Designing a minibinder against a Vibrio G5P family DNA-binding protein

The target is a G5P family DNA-binding protein from Vibrio: MLVIEVAPEDVKVTTRIIPARGDNPARTVYDQTVLFRMGGRSIIESRLSHDSENDRLEAGLYTLDGSSYQINNFGGAELKKGYQQTIIPLKQAIAPFMNSLK

The starting binder is: MEEDLEFMLELFERLGPENARRFARLAEELGLFSAEAHEALASSPGFTPEQAAAFFSVLYAFFADLTPEEWEEDKAKLRRNLERVRRAR

The predicted pose of the binder on its target:
Amino acid sequence: MLVIEVAPEDVKVTTRIIPARGDNPARTVYDQTVLFRMGGRSIIESRLSHDSENDRLEAGLYTLDGSSYQINNFGGAELKKGYQQTIIPLKQAIAPFMNSLK
Amino acid sequence: MEEDLEFMLELFERLGPENARRFARLAEELGLFSAEAHEALASSPGFTPEQAAAFFSVLYAFFADLTPEEWEEDKAKLRRNLERVRRAR
């Protein structure tokens, strides 16, 4: 999941109930279908699940914040678990590096 | 949406086709999440590996495997989309 694209028609969410399991109560999630840009022209339609309707993404471009990655034992970056990942506007993620580009 | 399109157009302009291809190749050749790729991109000690990984992910998402012709085509499409959004306001 490299870049998330939300078209204006994709702003809506649908509700889904996750059934209770053991000591975990049933809960409602809010599914939003969006486009994932995986590299170049590789684009995949997929689903984001939100805990609140207010978490739905507005139309725009998004990516993962740097805090969504961790450094492995080989010095490379790996994604954290999904609940530790933070989606931010793409502009916010890369604006600090724009002055480093030549 | 307008601000996102303006920002992406600026990114295209600042990179140019050669740098876009170079960075995408570095991400692919050294591994998208490798420390070597991060060091090759960043000369500044202000980069953390996590921030570099996020940045490489964005560059790879837009520029992986693009030919110069495709890069120009995608830039032109972005410009047209921006104009369309501005006129609808």
């Amino acid at each position: 999941m490299l870049v998330i694209e939300v078209a204006p028609e994709d702003v809506k969410v649908t509700t889904r109930i996750i059934p209770a399991r053991g000591d975990n109560p049933a809960r409602t999630v809010y599914d939003q279908t969006v486009l994932f840009r995986m590299g170049g022209r590789s684009i995949i339609e997929s689903r984001l699940s939100h805990d609140s309707e207010n978490d739905r993404l507005e139309a725009g471009l998004y990516t993962l914040d740097g805090s969504s990655y961790q450094i492995n034992n080989f010095g490379g970056a790996e994604l954290k678990k999904g609940y530790q990942q933070t989606i931010i506007p793409l502009k916010q993620a890369i604006a600090p590096f724009m002055n480093s580009l030549k | 949406m307008e601000e996102d399109l303006e920002f992406m157009l600026e990114l295209f302009e600042r990179l140019g086709p050669e740098n876009a291809r170079r960075f995408a190749r570095l991400a692919e050749e050294l591994g998208l999440f490798s420390a070597e790729a991060h060091e090759a991109l960043a000369s500044s000690p202000g980069f953390t590996p996590e921030q570099a990984a996020a940045f490489f992910s964005v560059l790879y998402a837009f520029f992986a495997d693009l030919t110069p012709e495709e890069w120009e085509e995608d830039k032109a499409k972005l410009r047209r989309n921006l104009e369309r959004v501005r006129r609808a306001r």

All structures and binding changes here are computed predictions, not measurements.

1. What happens when the binder takes R14Y, F55L, Y60F and F62Y together? Predicted binding is reduced. In the starting binder, R14 hydrogen-bonds to the backbone of target M98, F55 rests on target I94 and F97, Y60 lies against target L2 and G39, and F62 meets target V3 and R37. The variant cannot be placed reliably on the target, and no single swap can be blamed. The start remains the working design.

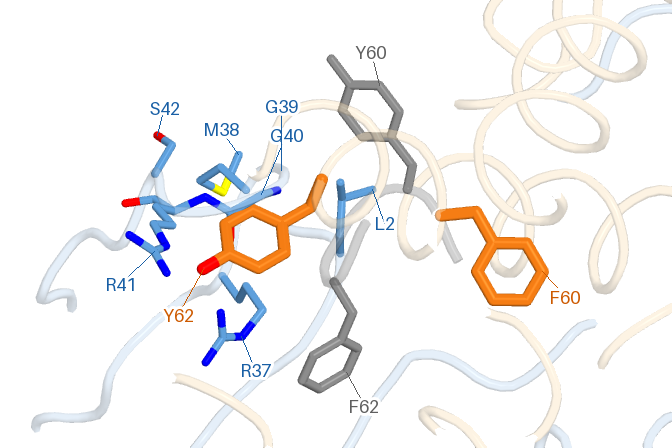
F62Y and Y60F overlaid on the earlier pose near target L2 and R37 to S42, with old side chains gray, new ones orange and target residues blue. In every panel, a dashed line is a polar contact in that particular model; the text goes by what most predictions agree on, which may be fewer bonds.

2. How does the binder fare with F47L and A64E? Predicted binding is essentially unchanged. Binder L47 still touches target F97 and adds P96, while binder E64 gains a hydrogen bond to the backbone of target G40. Elsewhere, binder F7 loses target A95. New contacts need not bring a net gain, and neither swap is kept.

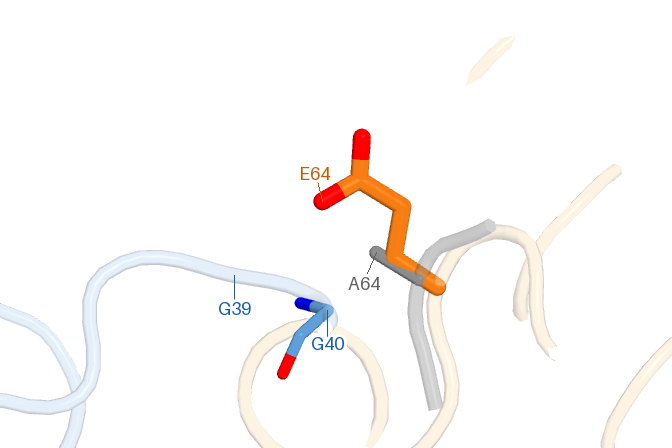
A64E beside target G39 and G40.

3. What does D74V do on its own? It is predicted to weaken binding. Binder D74 forms a salt bridge with target R41, which valine cannot do. The variant has no dependable pose, but the lost charge pairing is a plausible cause, and D74 stays.

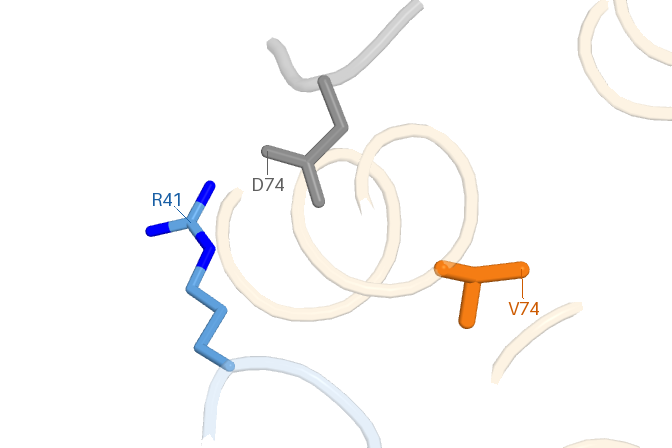
D74V overlaid on the earlier pose beside target R41.

4. What comes of pairing F33E with A35P? This variant ranks higher and becomes the working design. Binder F33 leans on target Y69 and A77 and shares a backbone hydrogen bond with A77, whereas E33 only grazes target N72. Binder P35 stays against target G75 but lacks alanine's backbone hydrogen bond to it. The contacts therefore do not explain the gain. Proline may steady the binder's third helix, though neither swap is tested alone.

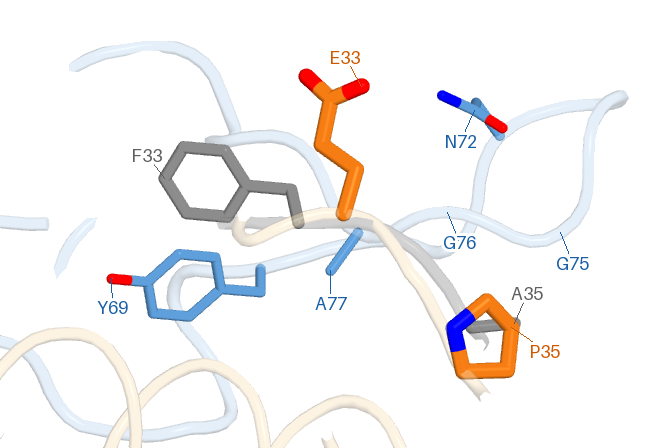
F33E and A35P near target Y69, N72, G75 and A77.

5. Where do M1R, F7H, E50I and L59H lead? They are predicted to destabilize the complex severely and are dropped. In the working design, M1 touches target A59 and G60, F7 nestles among target K91, I94, A95 and M98, and E50 meets target G66, Y69 and I71. Binder L59 has no steady partner on the target. Histidine may be too polar for the largely nonpolar site of binder F7, but with several swaps and no reliable pose, that is conjecture.

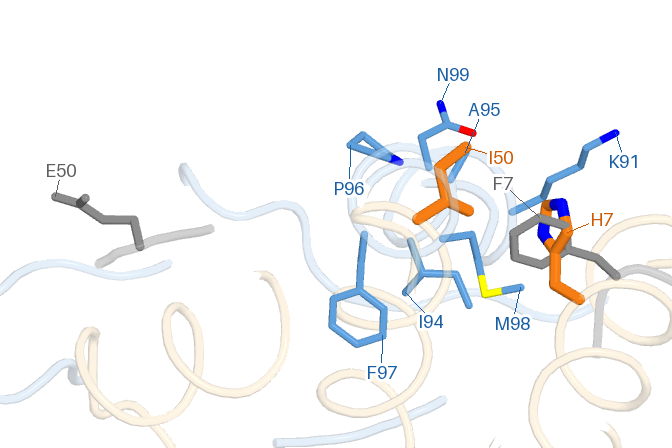
F7H and E50I overlaid on the earlier pose, with target K91, I94, A95 and M98.

6. And if the swaps are S44E, E50Q, A54S and N81R? Predicted binding is improved, and all four are carried forward. Binder Q50 keeps the glutamate's packing and adds hydrogen bonds to the backbone of target G66 and Y69; its amide can donate such bonds, as a carboxylate cannot. Binder S54 trades alanine's contact with target Y69 for a hydrogen bond to the backbone of target L64. From positions previously out of contact, binder E44 brushes target S100, and binder R81 forms a salt bridge with target E5 while sitting near the like-charged R37. The new polar pairings probably help, but the credit cannot be divided.

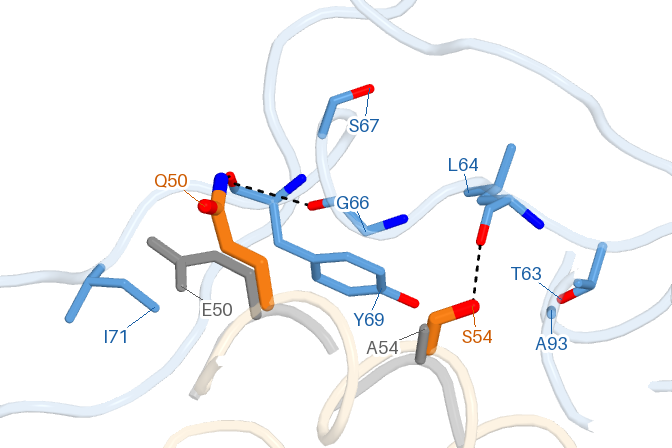
E50Q and A54S with target L64, G66, Y69 and I71.

7. What is the effect of L32P, in a binder loop? It is predicted to strengthen binding and joins the working design. The leucine only skims target L2, and the proline has no lasting target contact. Binder P35 gains target G76, while binder Y60 loses its backbone hydrogen bond to target G40. The benefit may be indirect, with proline restricting the loop to a suitable shape.

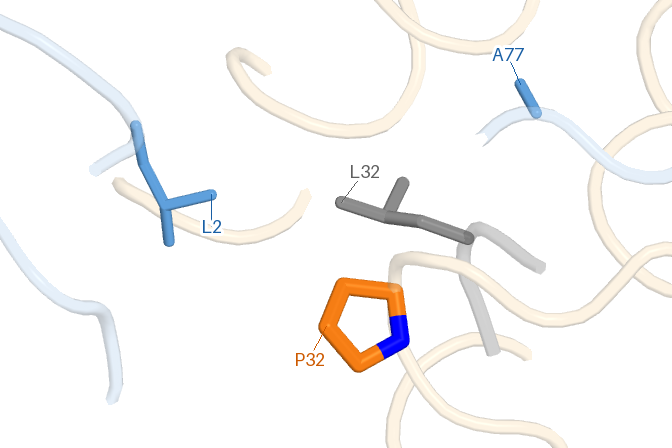
L32P near target L2 and A77.

8. How does the complex respond to F62N? Predicted binding is sharply reduced, so F62 stays. Its ring lies against target V3 and R37, whereas asparagine scarcely reaches V3. Binder A61 also loses target R37, and binder E70 loses a backbone hydrogen bond with target R41. A small polar side chain seems unable to replace the ring's broad nonpolar surface.

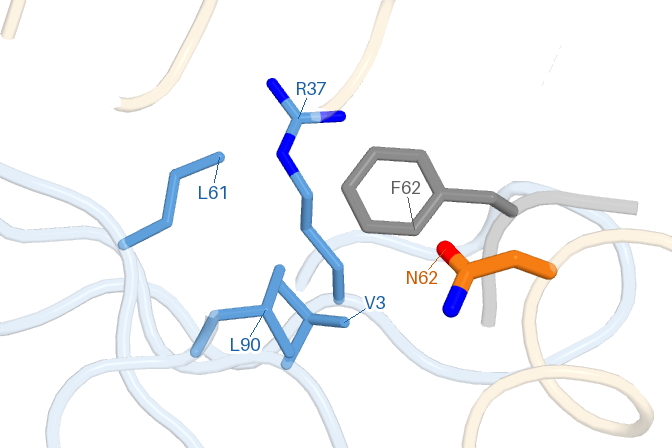
F62N among target V3, R37, L61 and L90.

9. What about S54N, one polar residue for another? The variant ranks far lower and is set aside. Binder S54 hydrogen-bonds to the backbone of target L64, while asparagine bonds to that of G66 instead and touches target A93. Nearby, binder Q50 loses both its packing and its hydrogen bond with target Y69, and binder P49 loses target I71. The longer side chain probably disturbs a close fit, even though binder Y60 regains its bond to target G40.

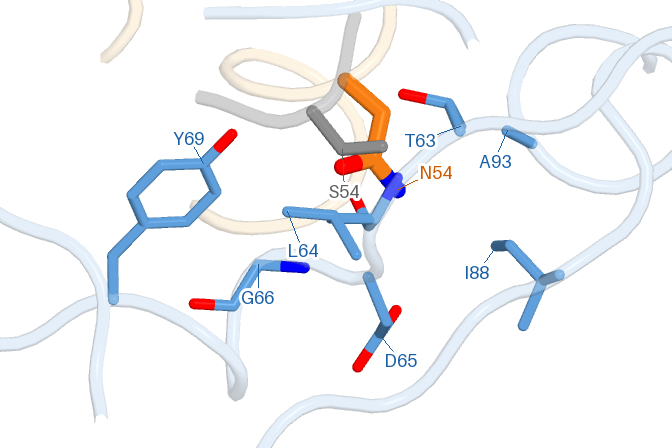
S54N with target L64, G66, Y69 and A93.

10. What follows from V58R, F62M, E70N and R81K? The variant is predicted to bind far more weakly and is discarded. Binder V58 sits among target V3, T63, L90 and I94, a mostly nonpolar site likely to resist a long, charged arginine. The other swaps remove the ring of binder F62 and alter the binder's partners for target R41 and E5. No trustworthy pose emerges, and any of them could contribute.

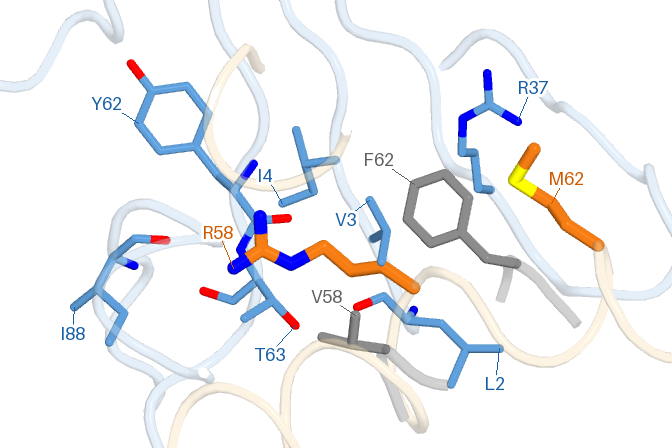
V58R and F62M overlaid on the earlier pose near target V3, R37 and T63.

11. How do E3R, F7L, E73D and R81Q play out? They are predicted to weaken binding greatly, and none is kept. Binder E3, E73 and R81 form salt bridges with target K91, R41 and E5, respectively. The swaps reverse the first charge, shorten the reach of the second and remove the third, while shrinking binder F7 beside target I94 and M98. Poorer charge matching is a reasonable guess, but the variant's placement is too uncertain to show it.

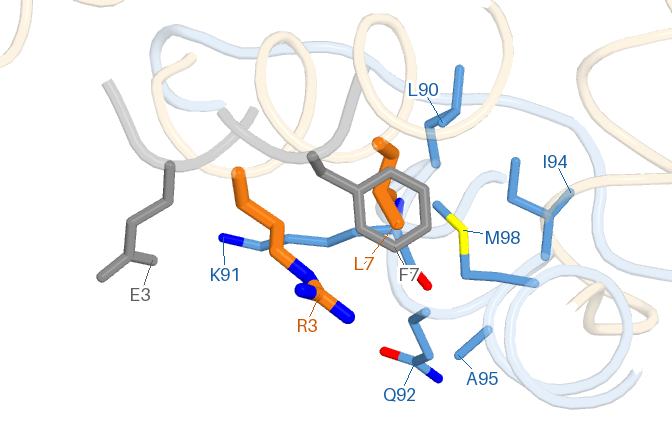
F7L and E3R overlaid on the earlier pose near target L90, K91, I94 and M98.

12. What do L11F and N19R do as a pair? Predicted binding is strongly reduced, and the working design stands. Binder L11 touches target M98, and phenylalanine extends to I94 and L101 as well. Binder R19 also reaches target L101, which the asparagine does not. Across the interface, however, binder E70 loses its backbone hydrogen bond and E73 its salt bridge with target R41. Extra bulk at one end may unsettle the other.

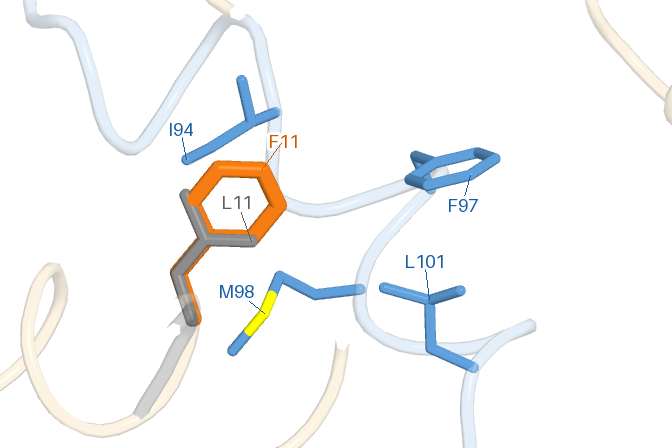
L11F among target I94, F97, M98 and L101.

13. And N19R by itself? It is predicted to stabilize the complex and enters the working design. Binder R19 again lies against target L101, plausibly using the nonpolar stretch of its long side chain, although binder S57 loses a hydrogen bond to target Y69. The comparison points to L11F as the harmful swap in the previous trial, at least alongside R19.

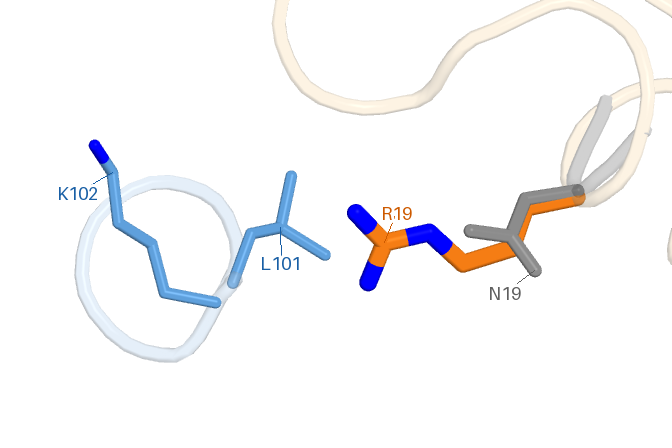
N19R beside target L101 and K102.

14. What does Q50M bring? The variant is predicted to bind much more weakly, so Q50 remains. Glutamine contacts target G66 and Y69 and hydrogen-bonds to the Y69 backbone, while methionine keeps only the G66 contact. Binder F7, M8 and L41 also lose target L90, L61 and F97, respectively. Since the two side chains are similar in size, the amide is probably what matters.

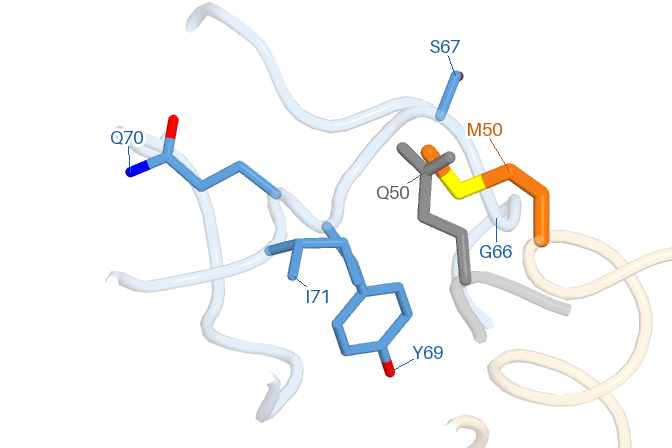
Q50M with target G66, Y69 and I71.

15. How does the design do with F23L and Y60G? It ranks far lower, and both swaps are dropped. Binder F23 reaches target F97, but leucine finds no steady contact there. Binder Y60 covers target M38 and G39, while glycine makes only glancing contact with target M1, G39 and G40. Both swaps remove packing surface, so either could be responsible.

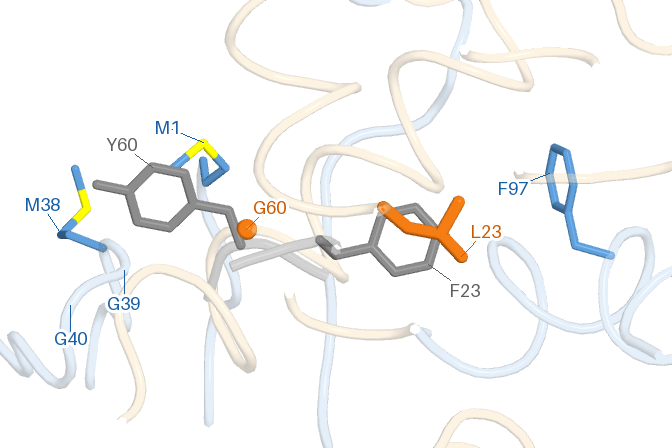
Y60G and F23L with target M38, G39, G40 and F97.

16. What if F55Y and D74Y put tyrosine at two binder positions? They are predicted to destabilize the complex markedly and are not adopted. Binder F55 rests on target I94, P96 and F97, where an added hydroxyl may lack a partner. Replacing binder D74 again removes a negative charge paired with target R41, as in trial 3. Without a reliable pose, both explanations remain tentative.

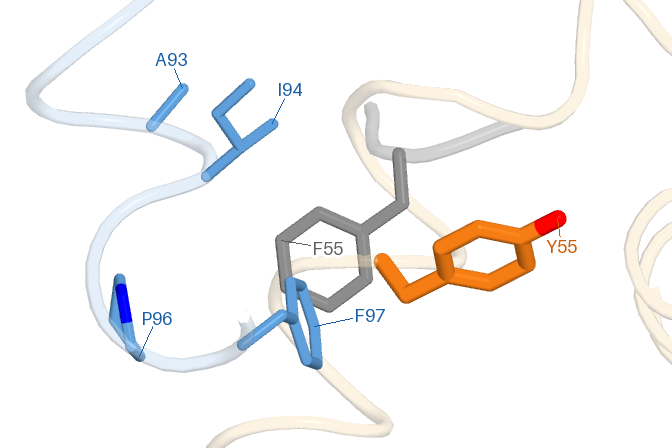
F55Y near target A93, I94, P96 and F97.

17. What does Y60G do alone? Predicted binding is greatly reduced, and Y60 stays. The tyrosine's packing against target M38 and G39 gives way to faint contact with G39 and G40. Binder L41 and L59 also lose target F97, and binder F55 loses target P96. Glycine may both remove surface and loosen the binder's fourth helix. This swap is enough for a large loss, which leaves the effect of F23L in trial 15 unknown.

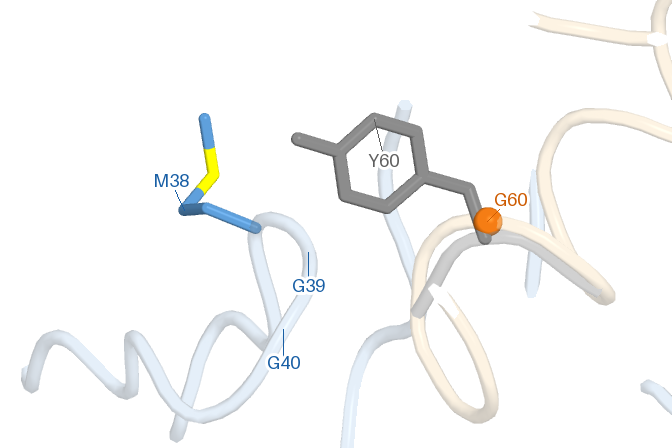
Y60G beside target M38, G39 and G40.

18. What results from L11F, E33P, Q50E and Y60K? The set is predicted to weaken binding substantially and is rejected. The binder shifts on the target. Its F11 keeps target M98 but trades F97 for M1, I94 and L101, and its P33 picks up target I71. Binder E50 loses the glutamine's hold on target G66 and Y69, and binder K60 meets target G75 instead of M38 and G39. Earlier trials cast suspicion on binder positions 11, 50 and 60, but this one cannot separate them.

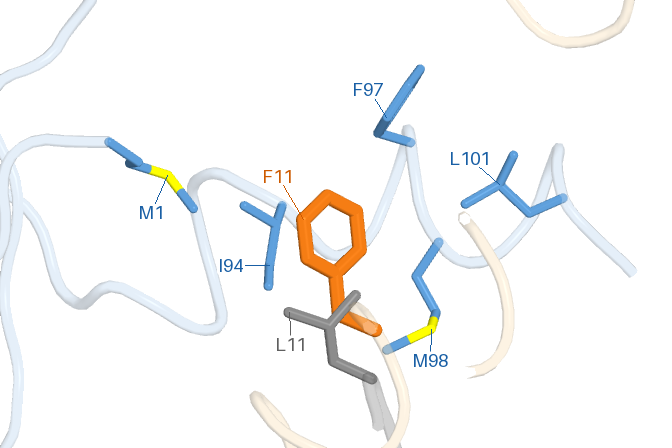
L11F with target M1, I94, F97, M98 and L101.

19. How do F7Y, E10V, R14Q and E33N compare with the working design? They rank far lower and are left behind. Binder F7, E10 and R14 all touch target M98, and R14 hydrogen-bonds to the backbone of target M98 and L101. Binder E33 has no steady target contact. The swaps may disrupt the fit of the binder's first helix, but the variant cannot be positioned with confidence.

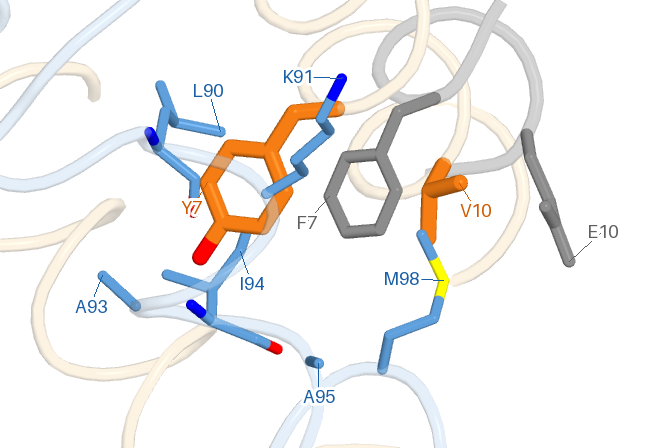
F7Y and E10V overlaid on the earlier pose near target L90, K91, I94 and M98.

The best design is the one from trial 13, carrying N19R, L32P, F33E, A35P, S44E, E50Q, A54S and N81R. It is predicted to bind far more tightly than the start, with a confidently modelled interface. Its sequence is: MEEDLEFMLELFERLGPERARRFARLAEELGPESPEAHEALASEPGFTPQQAASFFSVLYAFFADLTPEEWEEDKAKLRRRLERVRRAR

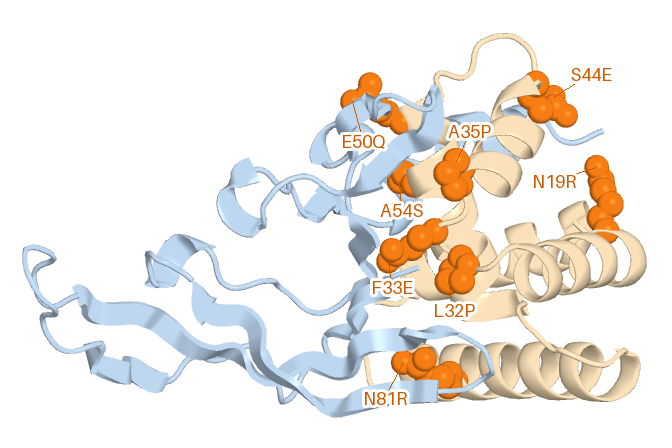
The final complex, with the target pale blue, the binder pale orange and side chains that differ from the start shown as orange spheres.

What, then, does this target want from a binder? The predictions favor nonpolar cover over target L90, I94, F97, M98 and L101, supplied by binder F7, L11, L15, F23, F55 and V58, with R19 at the edge. Most of these positions are not tested singly, so their roles rest largely on the modelled contacts. Single swaps give firmer support to large aromatic side chains at binder Y60, over target M38 and G39, and at binder F62, against target V3 and R37.

The predictions also favor closely fitted hydrogen bonds to the target backbone: an amide at binder Q50 for target Y69, and a small hydroxyl at binder S54 for target L64. Acidic binder residues E70, E73 and D74 pair with target R41, while binder E3 and R81 pair with target K91 and E5. Proline is favored at binder position 32, as is E33 together with P35, for reasons the contacts do not settle.

The changes to avoid in the binder, as predicted, are glycine at 60, asparagine at 54 or 62, methionine at 50, loss of the acid at 74 and, probably, phenylalanine at 11, even though it touches more of the target.